# Mutating a minibinder against an RRM domain-containing protein from Emiliania huxleyi

Target sequence: MVDVEESLEESLERAGPSTHRLHIDGLPSDVSDAELARRFTPFGEVREASVIRGADGACRGFGYVSLHAAPPEVARCIKAYTGTRWRGKRLAVAPASEDYMTRDAGQEQPA

Starting binder, 75 residues: SKETERAIEKAKKEAEEKMELFQEMHEIVDKLISSERKRRLIKAAMILTFIKSQKASLEELFDKYMEVFKKYENQ

Co-folded model of the target and the binder:
């Protein structure tokens, strides 16, 4: 049964806290990096927080948070905030697209 | 005085922000807590927190709400 060995690897991957990069859409246009960081502190240690805005004040309010937490807390964070409002804006929180950044850089990077 | 008027305006803005935070916390509770009884208890505790923390900053209030939430979720 090949699936048993994959389950063990998944179980080990779920052990303990690690740093997770989260993508946050629907950020309020007036939110700062510090406020973004503080909003996520209940779920773990915030290592970085960045609000990304379009040039010239375009309403491109999204950002990233690097959260150091165990996987269940990261899941709770995503569930807690996605679809809720912050200053009237509806948030969407998801894991950042780390599979290219992490695995391509570590294994092979053909360009 | 102008100083008093500015203080009143600041207090009103902070109160509006605290009301908004309170509503946001209720949405979070609804998303994370499946037990209706536990949701009611946490929301009641948040009301008490709001009342007892009338002079707390917005940041202090958020921390207190998350402490209450975490406490009940771990019971």
């Amino acid at each position: 049964m090949v699936d048993v060995e994959e389950s063990l690897e998944e179980s080990l991957e779920r052990a303990g806290p690690s740093t997770h990069r989260l993508h946050i859409d629907g950020l309020p246009s007036d939110v700062s990096d510090a406020e973004l960081a503080r909003r996520f502190t209940p779920f773990g240690e915030v290592r970085e927080a960045s609000v990304i805005r379009g040039a010239d004040g375009a309403c491109r309010g999204f950002g990233y948070v690097s959260l150091h937490a165990a996987p269940p807390e990261v899941a709770r964070c995503i569930k807690a905030y996605t679809g809720t409002r912050w200053r009237g804006k509806r948030l969407a929180v998801a894991p950042a697209s780390e599979d290219y950044m992490t695995r391509d850089a570590g294994q092979e990077q053909p360009a | 005085s102008k100083e008093t008027e500015r203080a009143i305006e600041k207090a009103k803005k902070e109160a509006e922000e605290k009301m908004e935070l309170f509503q946001e916390m209720h949405e979070i509770v609804d998303k994370l807590i499946s037990s209706e009884r536990k949701r009611r208890l946490i929301k009641a505790a948040m009301i008490l927190t709001f009342i007892k923390s009338q002079k707390a900053s917005l940041e202090e209030l958020f921390d207190k709400y998350m402490e209450v939430f975490k406490k009940y979720e771990n019971q």

Every structure and binding outcome here is computed rather than measured.

## E20M and L32P

What do E20M and L32P do to binding? They greatly reduce it in the prediction. In the binder's first helix, Glu20 lay against the target's Arg87, and Leu32 against its Arg76, Lys79 and Ala80. The variant has no reliable placement. Proline may disrupt the helix, though either mutation could be responsible.

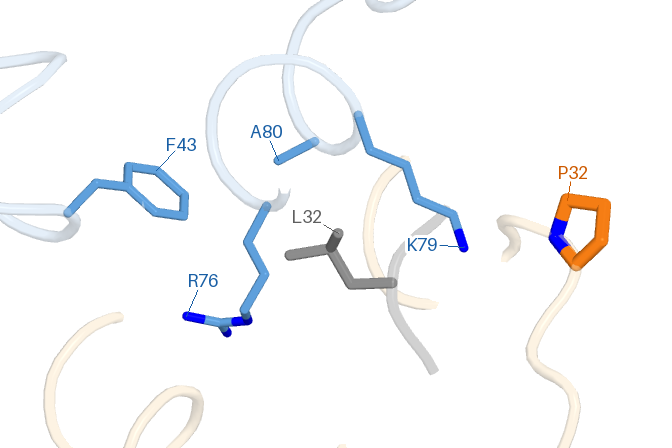
L32P overlaid on the earlier pose, with the old side chain gray, the new one orange, and target residues Phe43, Arg76, Lys79 and Ala80 blue. Dashes in these pictures mark polar contacts in a single prediction; the discussion ignores those that don't recur across predictions.

## F62Y and F69H

Is the F62Y and F69H variant worse than the best design so far? Yes, it is predicted to be far worse. In the binder's third helix, Phe62 rested on the target's Arg39 and Pro42, while Phe69 grazed its Arg76. Both replacements are more polar, which may weaken packing, and the model cannot dock the variant convincingly.

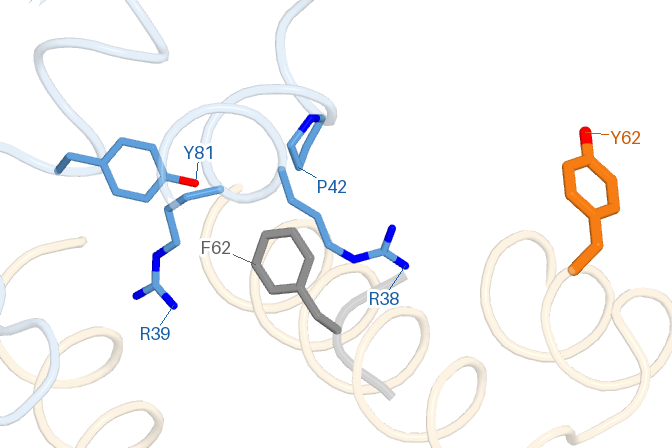
F62Y overlaid on the earlier pose, near target Arg38, Arg39, Pro42 and Tyr81.

## L32I and E59Q

With L32I and E59Q, does the binder become less sticky? Yes, much less in the model. Isoleucine branches closer to the backbone than leucine, and glutamine removes a negative charge beside the target's Arg38. Either could matter, but the pose is too uncertain to tell.

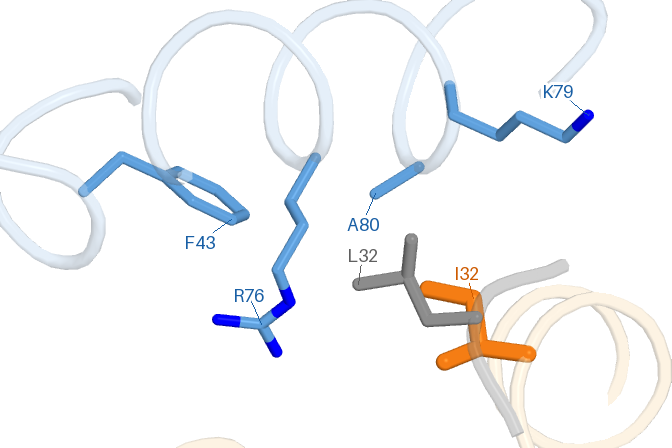
L32I beside target Phe43, Arg76, Lys79 and Ala80.

## E36K and M66W

Suppose E36K and M66W go in: is binding predicted to drop? No, it rises sharply, making this the best design so far. Position 36, in the binder's second helix, has no lasting target contact either way. In its third helix, Met66 reached only the target's Pro42, whereas Trp66 also reaches Phe43. The broad ring plausibly covers this hydrophobic patch better, although the mutations are not tested separately.

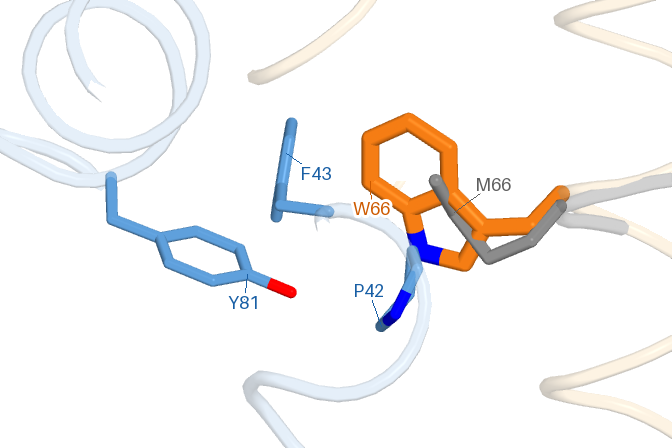
M66W beside target Pro42, Phe43 and Tyr81.

## E20R

Should E20R be avoided? Yes, predicted binding drops steeply. The binder's residue 20 only brushes the target's Arg87 before and after, but the pose shifts. Repulsion between the two arginines is a possible cause.

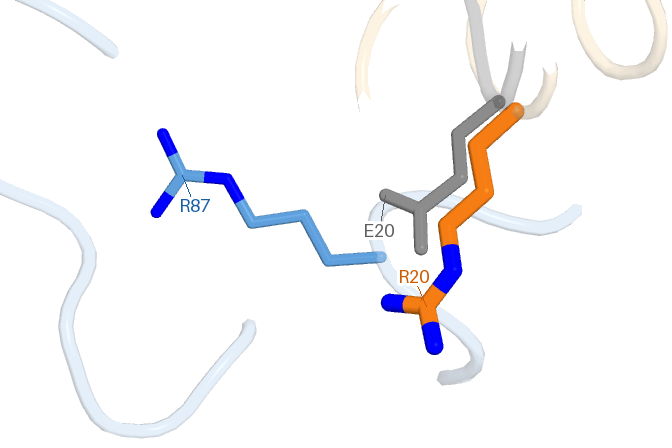
E20R near target Arg87.

## E59L

How does E59L affect binding? The model shows a large loss. The binder's Glu59 held the target's Arg38 through a salt bridge, a backbone hydrogen bond and packing. Leucine cannot pair with that charge, which may be why no dependable pose emerges.

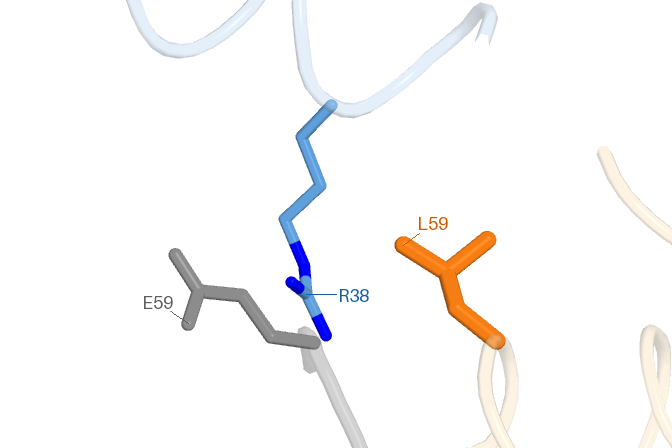
E59L overlaid on the earlier pose, beside target Arg38.

## D63E and W66K

Does the D63E and W66K variant bind less well than the best design so far? Yes, far less well by prediction, and its placement is unclear. D63E lengthens the acid that formed a salt bridge with the target's Arg38, while W66K puts a charge where the ring met its Pro42 and Phe43. Either could contribute.

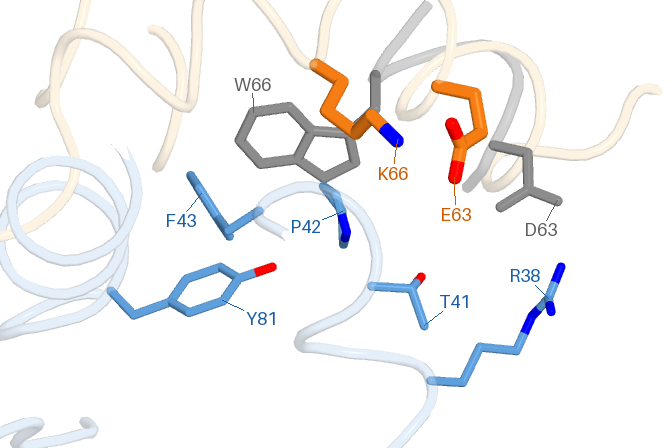
D63E and W66K overlaid on the earlier pose, near target Arg38, Pro42 and Phe43.

## W66Y

Does W66Y loosen the binder's grip? Yes, greatly, in the model. Tyr66 keeps the target's Pro42 but loses Phe43. The binder's Leu32 picks up contacts with target Phe43 and Arg76, apparently without compensating. A smaller aromatic ring seems insufficient here.

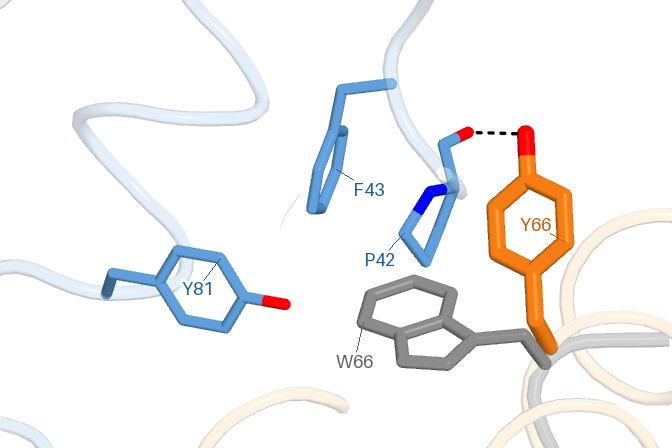
W66Y beside target Pro42, Phe43 and Tyr81.

## E24P and L32F

If E24P and L32F are introduced, is binding expected to fall? Yes, a long way. The binder's Glu24 formed a salt bridge with the target's Arg39, lay along its Arg85 and Trp86, and hydrogen-bonded to its Arg87 backbone. Proline can make neither polar interaction and may bend the helix, while phenylalanine may crowd target Lys79 and Ala80. The resulting pose is unreliable.

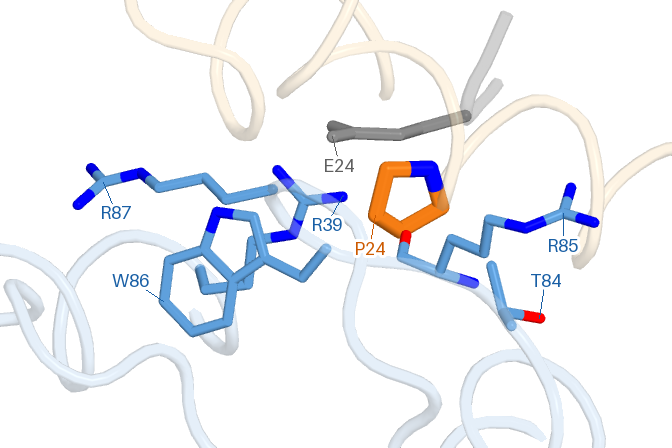
E24P overlaid on the earlier pose, near target Arg39, Arg85, Trp86 and Arg87.

## D63Y and W66V

Are D63Y and W66V best left out? Together, yes: computed binding falls heavily. The binder's Tyr63 touches the target's Arg38 without the former salt bridge, and Val66 keeps target Pro42 but misses Phe43. The binder's Lys31 also loses target Gly83. Charge pairing and hydrophobic coverage shrink together, so both may count.

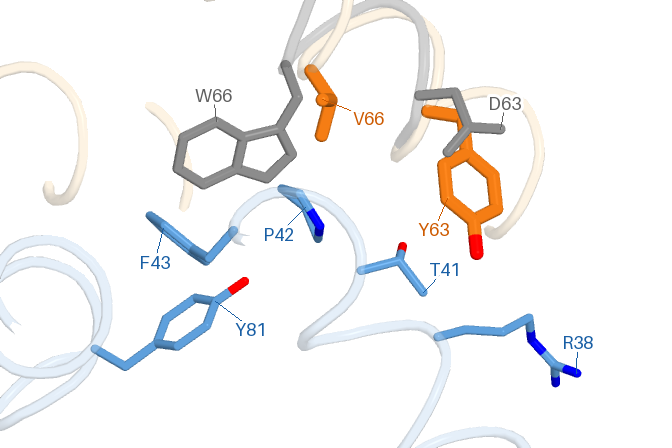
D63Y and W66V near target Arg38, Pro42 and Phe43.

## K31L and E73W

What follows from K31L and E73W? Predicted binding is much reduced, with no settled pose. The binder's Lys31 hydrogen-bonded to the target's Thr82 backbone and lay over Gly83 and Thr84, while its Glu73 formed a salt bridge with target Arg76. The hydrophobic replacements can reproduce neither polar link, a likely reason for the loss.

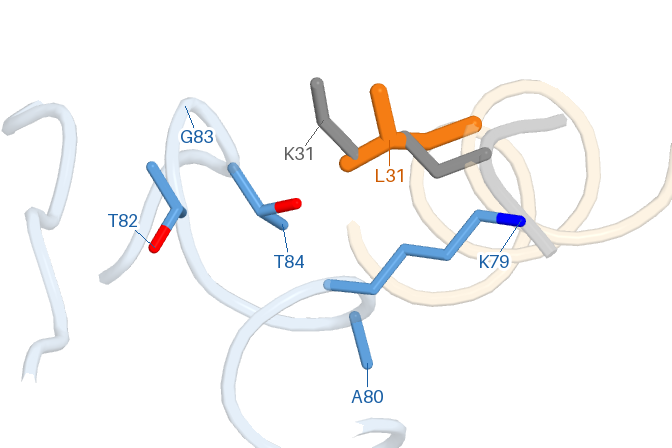
K31L overlaid on the earlier pose, near target Thr82, Gly83 and Thr84.

## L32K and E73D

Is the L32K and E73D variant a weaker binder than the best design so far? Yes, it is modelled as far weaker and cannot be placed securely. The binder's Lys32 would bring a positive charge near the target's Lys79, and the shorter Asp73 might struggle to reach target Arg76.

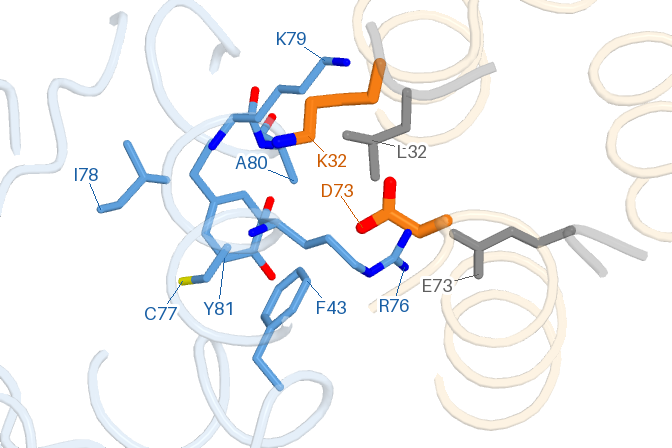
L32K and E73D overlaid on the earlier pose, near target Arg76, Lys79 and Ala80.

## W66K

With W66K alone, is the binder less sticky? Yes, far less in the prediction. This mutation is therefore enough to unsettle the pose without D63E. A flexible, charged chain seems a poor substitute for a ring against the target's Pro42 and Phe43.

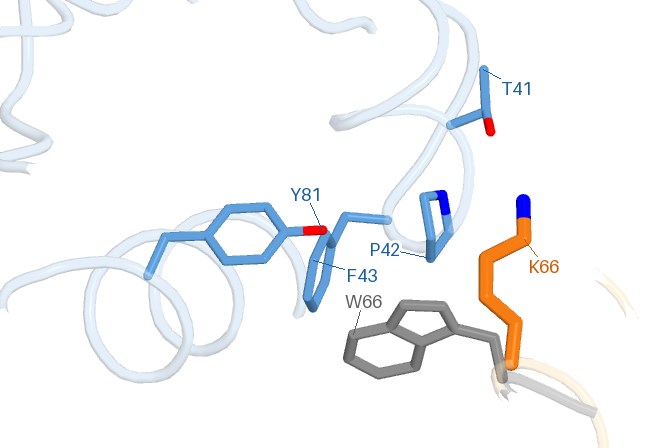
W66K overlaid on the earlier pose, beside target Thr41, Pro42, Phe43 and Tyr81.

## L32W and F69D

Add L32W and F69D, and is binding predicted to drop? Yes, severely, and no clear arrangement appears. Tryptophan may be too bulky against the target's Lys79 and Ala80. Aspartate replaces a ring that hardly met target Arg76 but may have supported the binder's own fold.

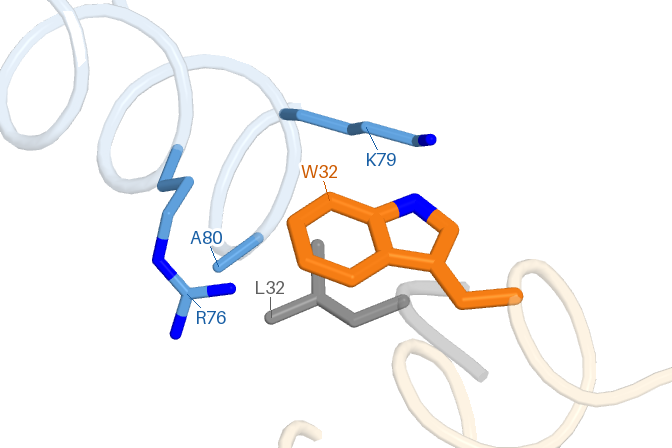
L32W overlaid on the earlier pose, near target Arg76, Lys79 and Ala80.

## K31Y and W66S

Should a designer steer clear of K31Y with W66S? Yes, modelled binding drops greatly and the pose becomes doubtful. Tyrosine removes the amine suited to the target's Thr82 backbone, and serine is probably too small to span target Pro42 and Phe43.

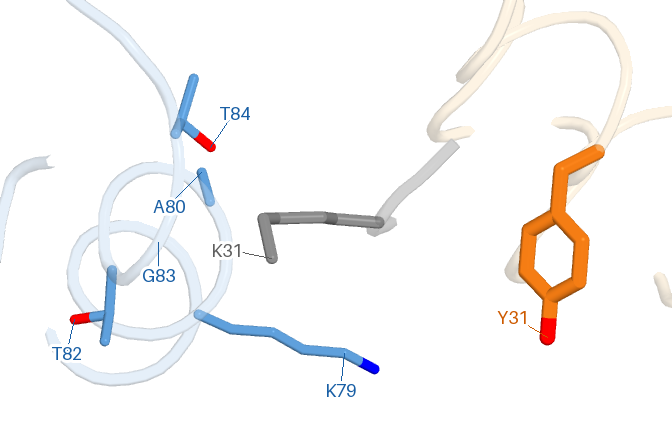
K31Y overlaid on the earlier pose, near target Thr82, Gly83 and Thr84.

## H26F

What does H26F mean for binding? It enhances predicted binding and becomes the best design so far. Neither side chain at this first-helix position stays in touch with the target, but nearby contacts rearrange. The binder's Glu20 takes over from Glu24 at target Trp86 and the Arg87 backbone, and also settles against Arg87. The binder's Glu27 loses its hydrogen bond to the target's Arg85 backbone. The benefit looks indirect, and these contacts do not clearly explain it.

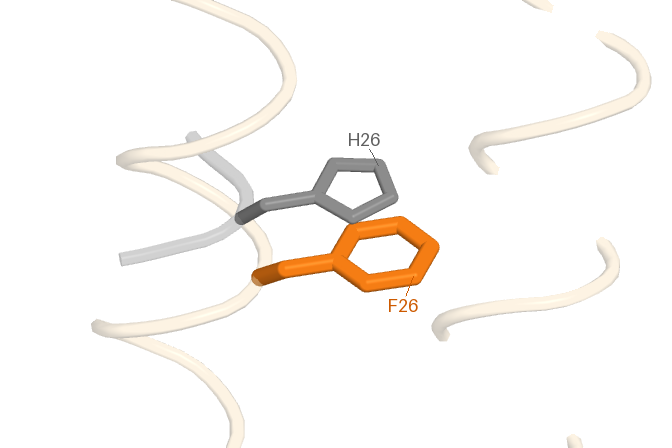
H26F, with no target residue close enough to draw.

## K10R and E24M

Is the K10R and E24M variant worse than the best design so far? No, it is predicted to be better, so both mutations stay. The binder's position 10 makes no persistent target contact. Its Glu24 lay against target Thr84 and Arg85, whereas Met24 meets Tyr81 and Thr84. The binder's Lys31 also gains packing and a backbone hydrogen bond at target Lys79. Methionine plausibly suits the tyrosine ring, though its contribution is not isolated.

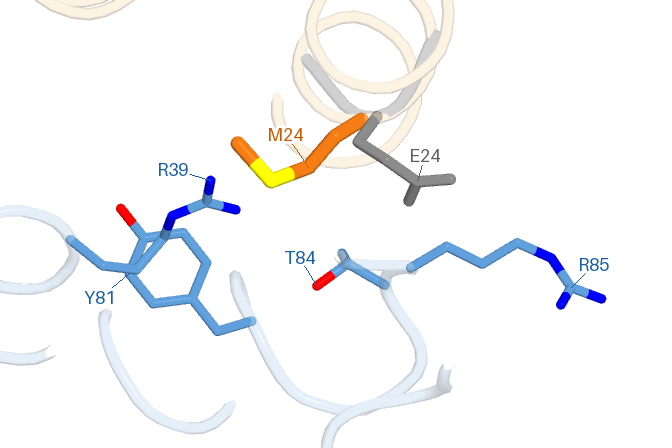
E24M near target Arg39, Tyr81, Thr84 and Arg85.

## W66L

Does W66L make the binder less sticky? Yes, the computed loss is large. Trp66 by now touches the target's Pro42, Phe43 and Tyr81, but leucine reaches only Pro42. The binder's Lys31 loses its hydrogen bond to target Lys79, and its Lys70 lets go of target Pro42. Hydrophobicity without breadth appears inadequate.

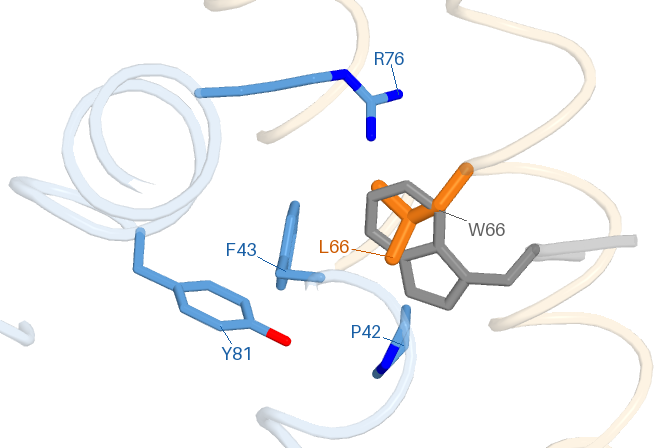
W66L near target Pro42, Phe43, Arg76 and Tyr81.

## What this target wants

The best design overall carries K10R, E24M, H26F, E36K and M66W. It has a confidently modelled interface and is predicted to bind far better than the start.

Final sequence: SKETERAIERAKKEAEEKMELFQMMFEIVDKLISSKRKRRLIKAAMILTFIKSQKASLEELFDKYWEVFKKYENQ

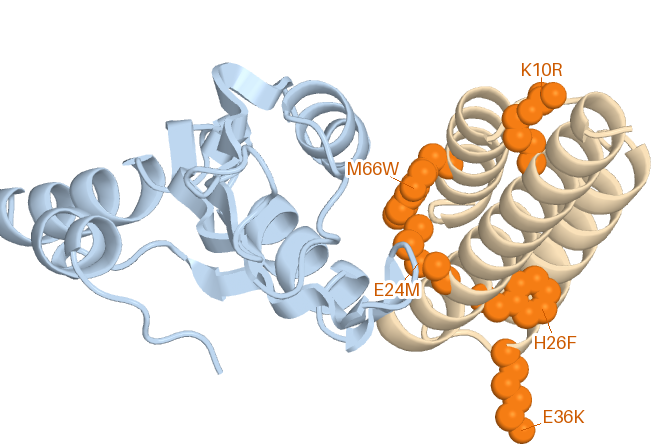
The final complex, with the target pale blue, the binder pale orange, and side chains that differ from the start as orange spheres.

The predictions favor a hydrophobic center built from the binder's first and third helices. The clearest preference is for Trp66 across target Pro42, Phe43 and Tyr81, since tyrosine, leucine and lysine each fare far worse there. Around it, the binder's Met24 and Ile28 meet target Tyr81, its Leu32 lies against target Arg76, Lys79 and Ala80, and its Phe62 rests on target Arg39 and Pro42. Every variant replacing Leu32 does poorly, though always with a second mutation.

At the edges, the predictions favor acids facing the target's arginines: Glu17 and Glu20 at Arg87, Glu59 at Arg38, and Glu73 at Arg76. The binder's Lys31 donates hydrogen bonds to the target backbone at Lys79, Ala80 and Thr82, and its Lys70 does so at Pro42. Away from the interface, Phe26 helps in the model.

The predictions argue against shrinking or charging binder position 66, putting arginine at 20, or putting leucine at 59. Less directly, they also discourage prolines in the first helix.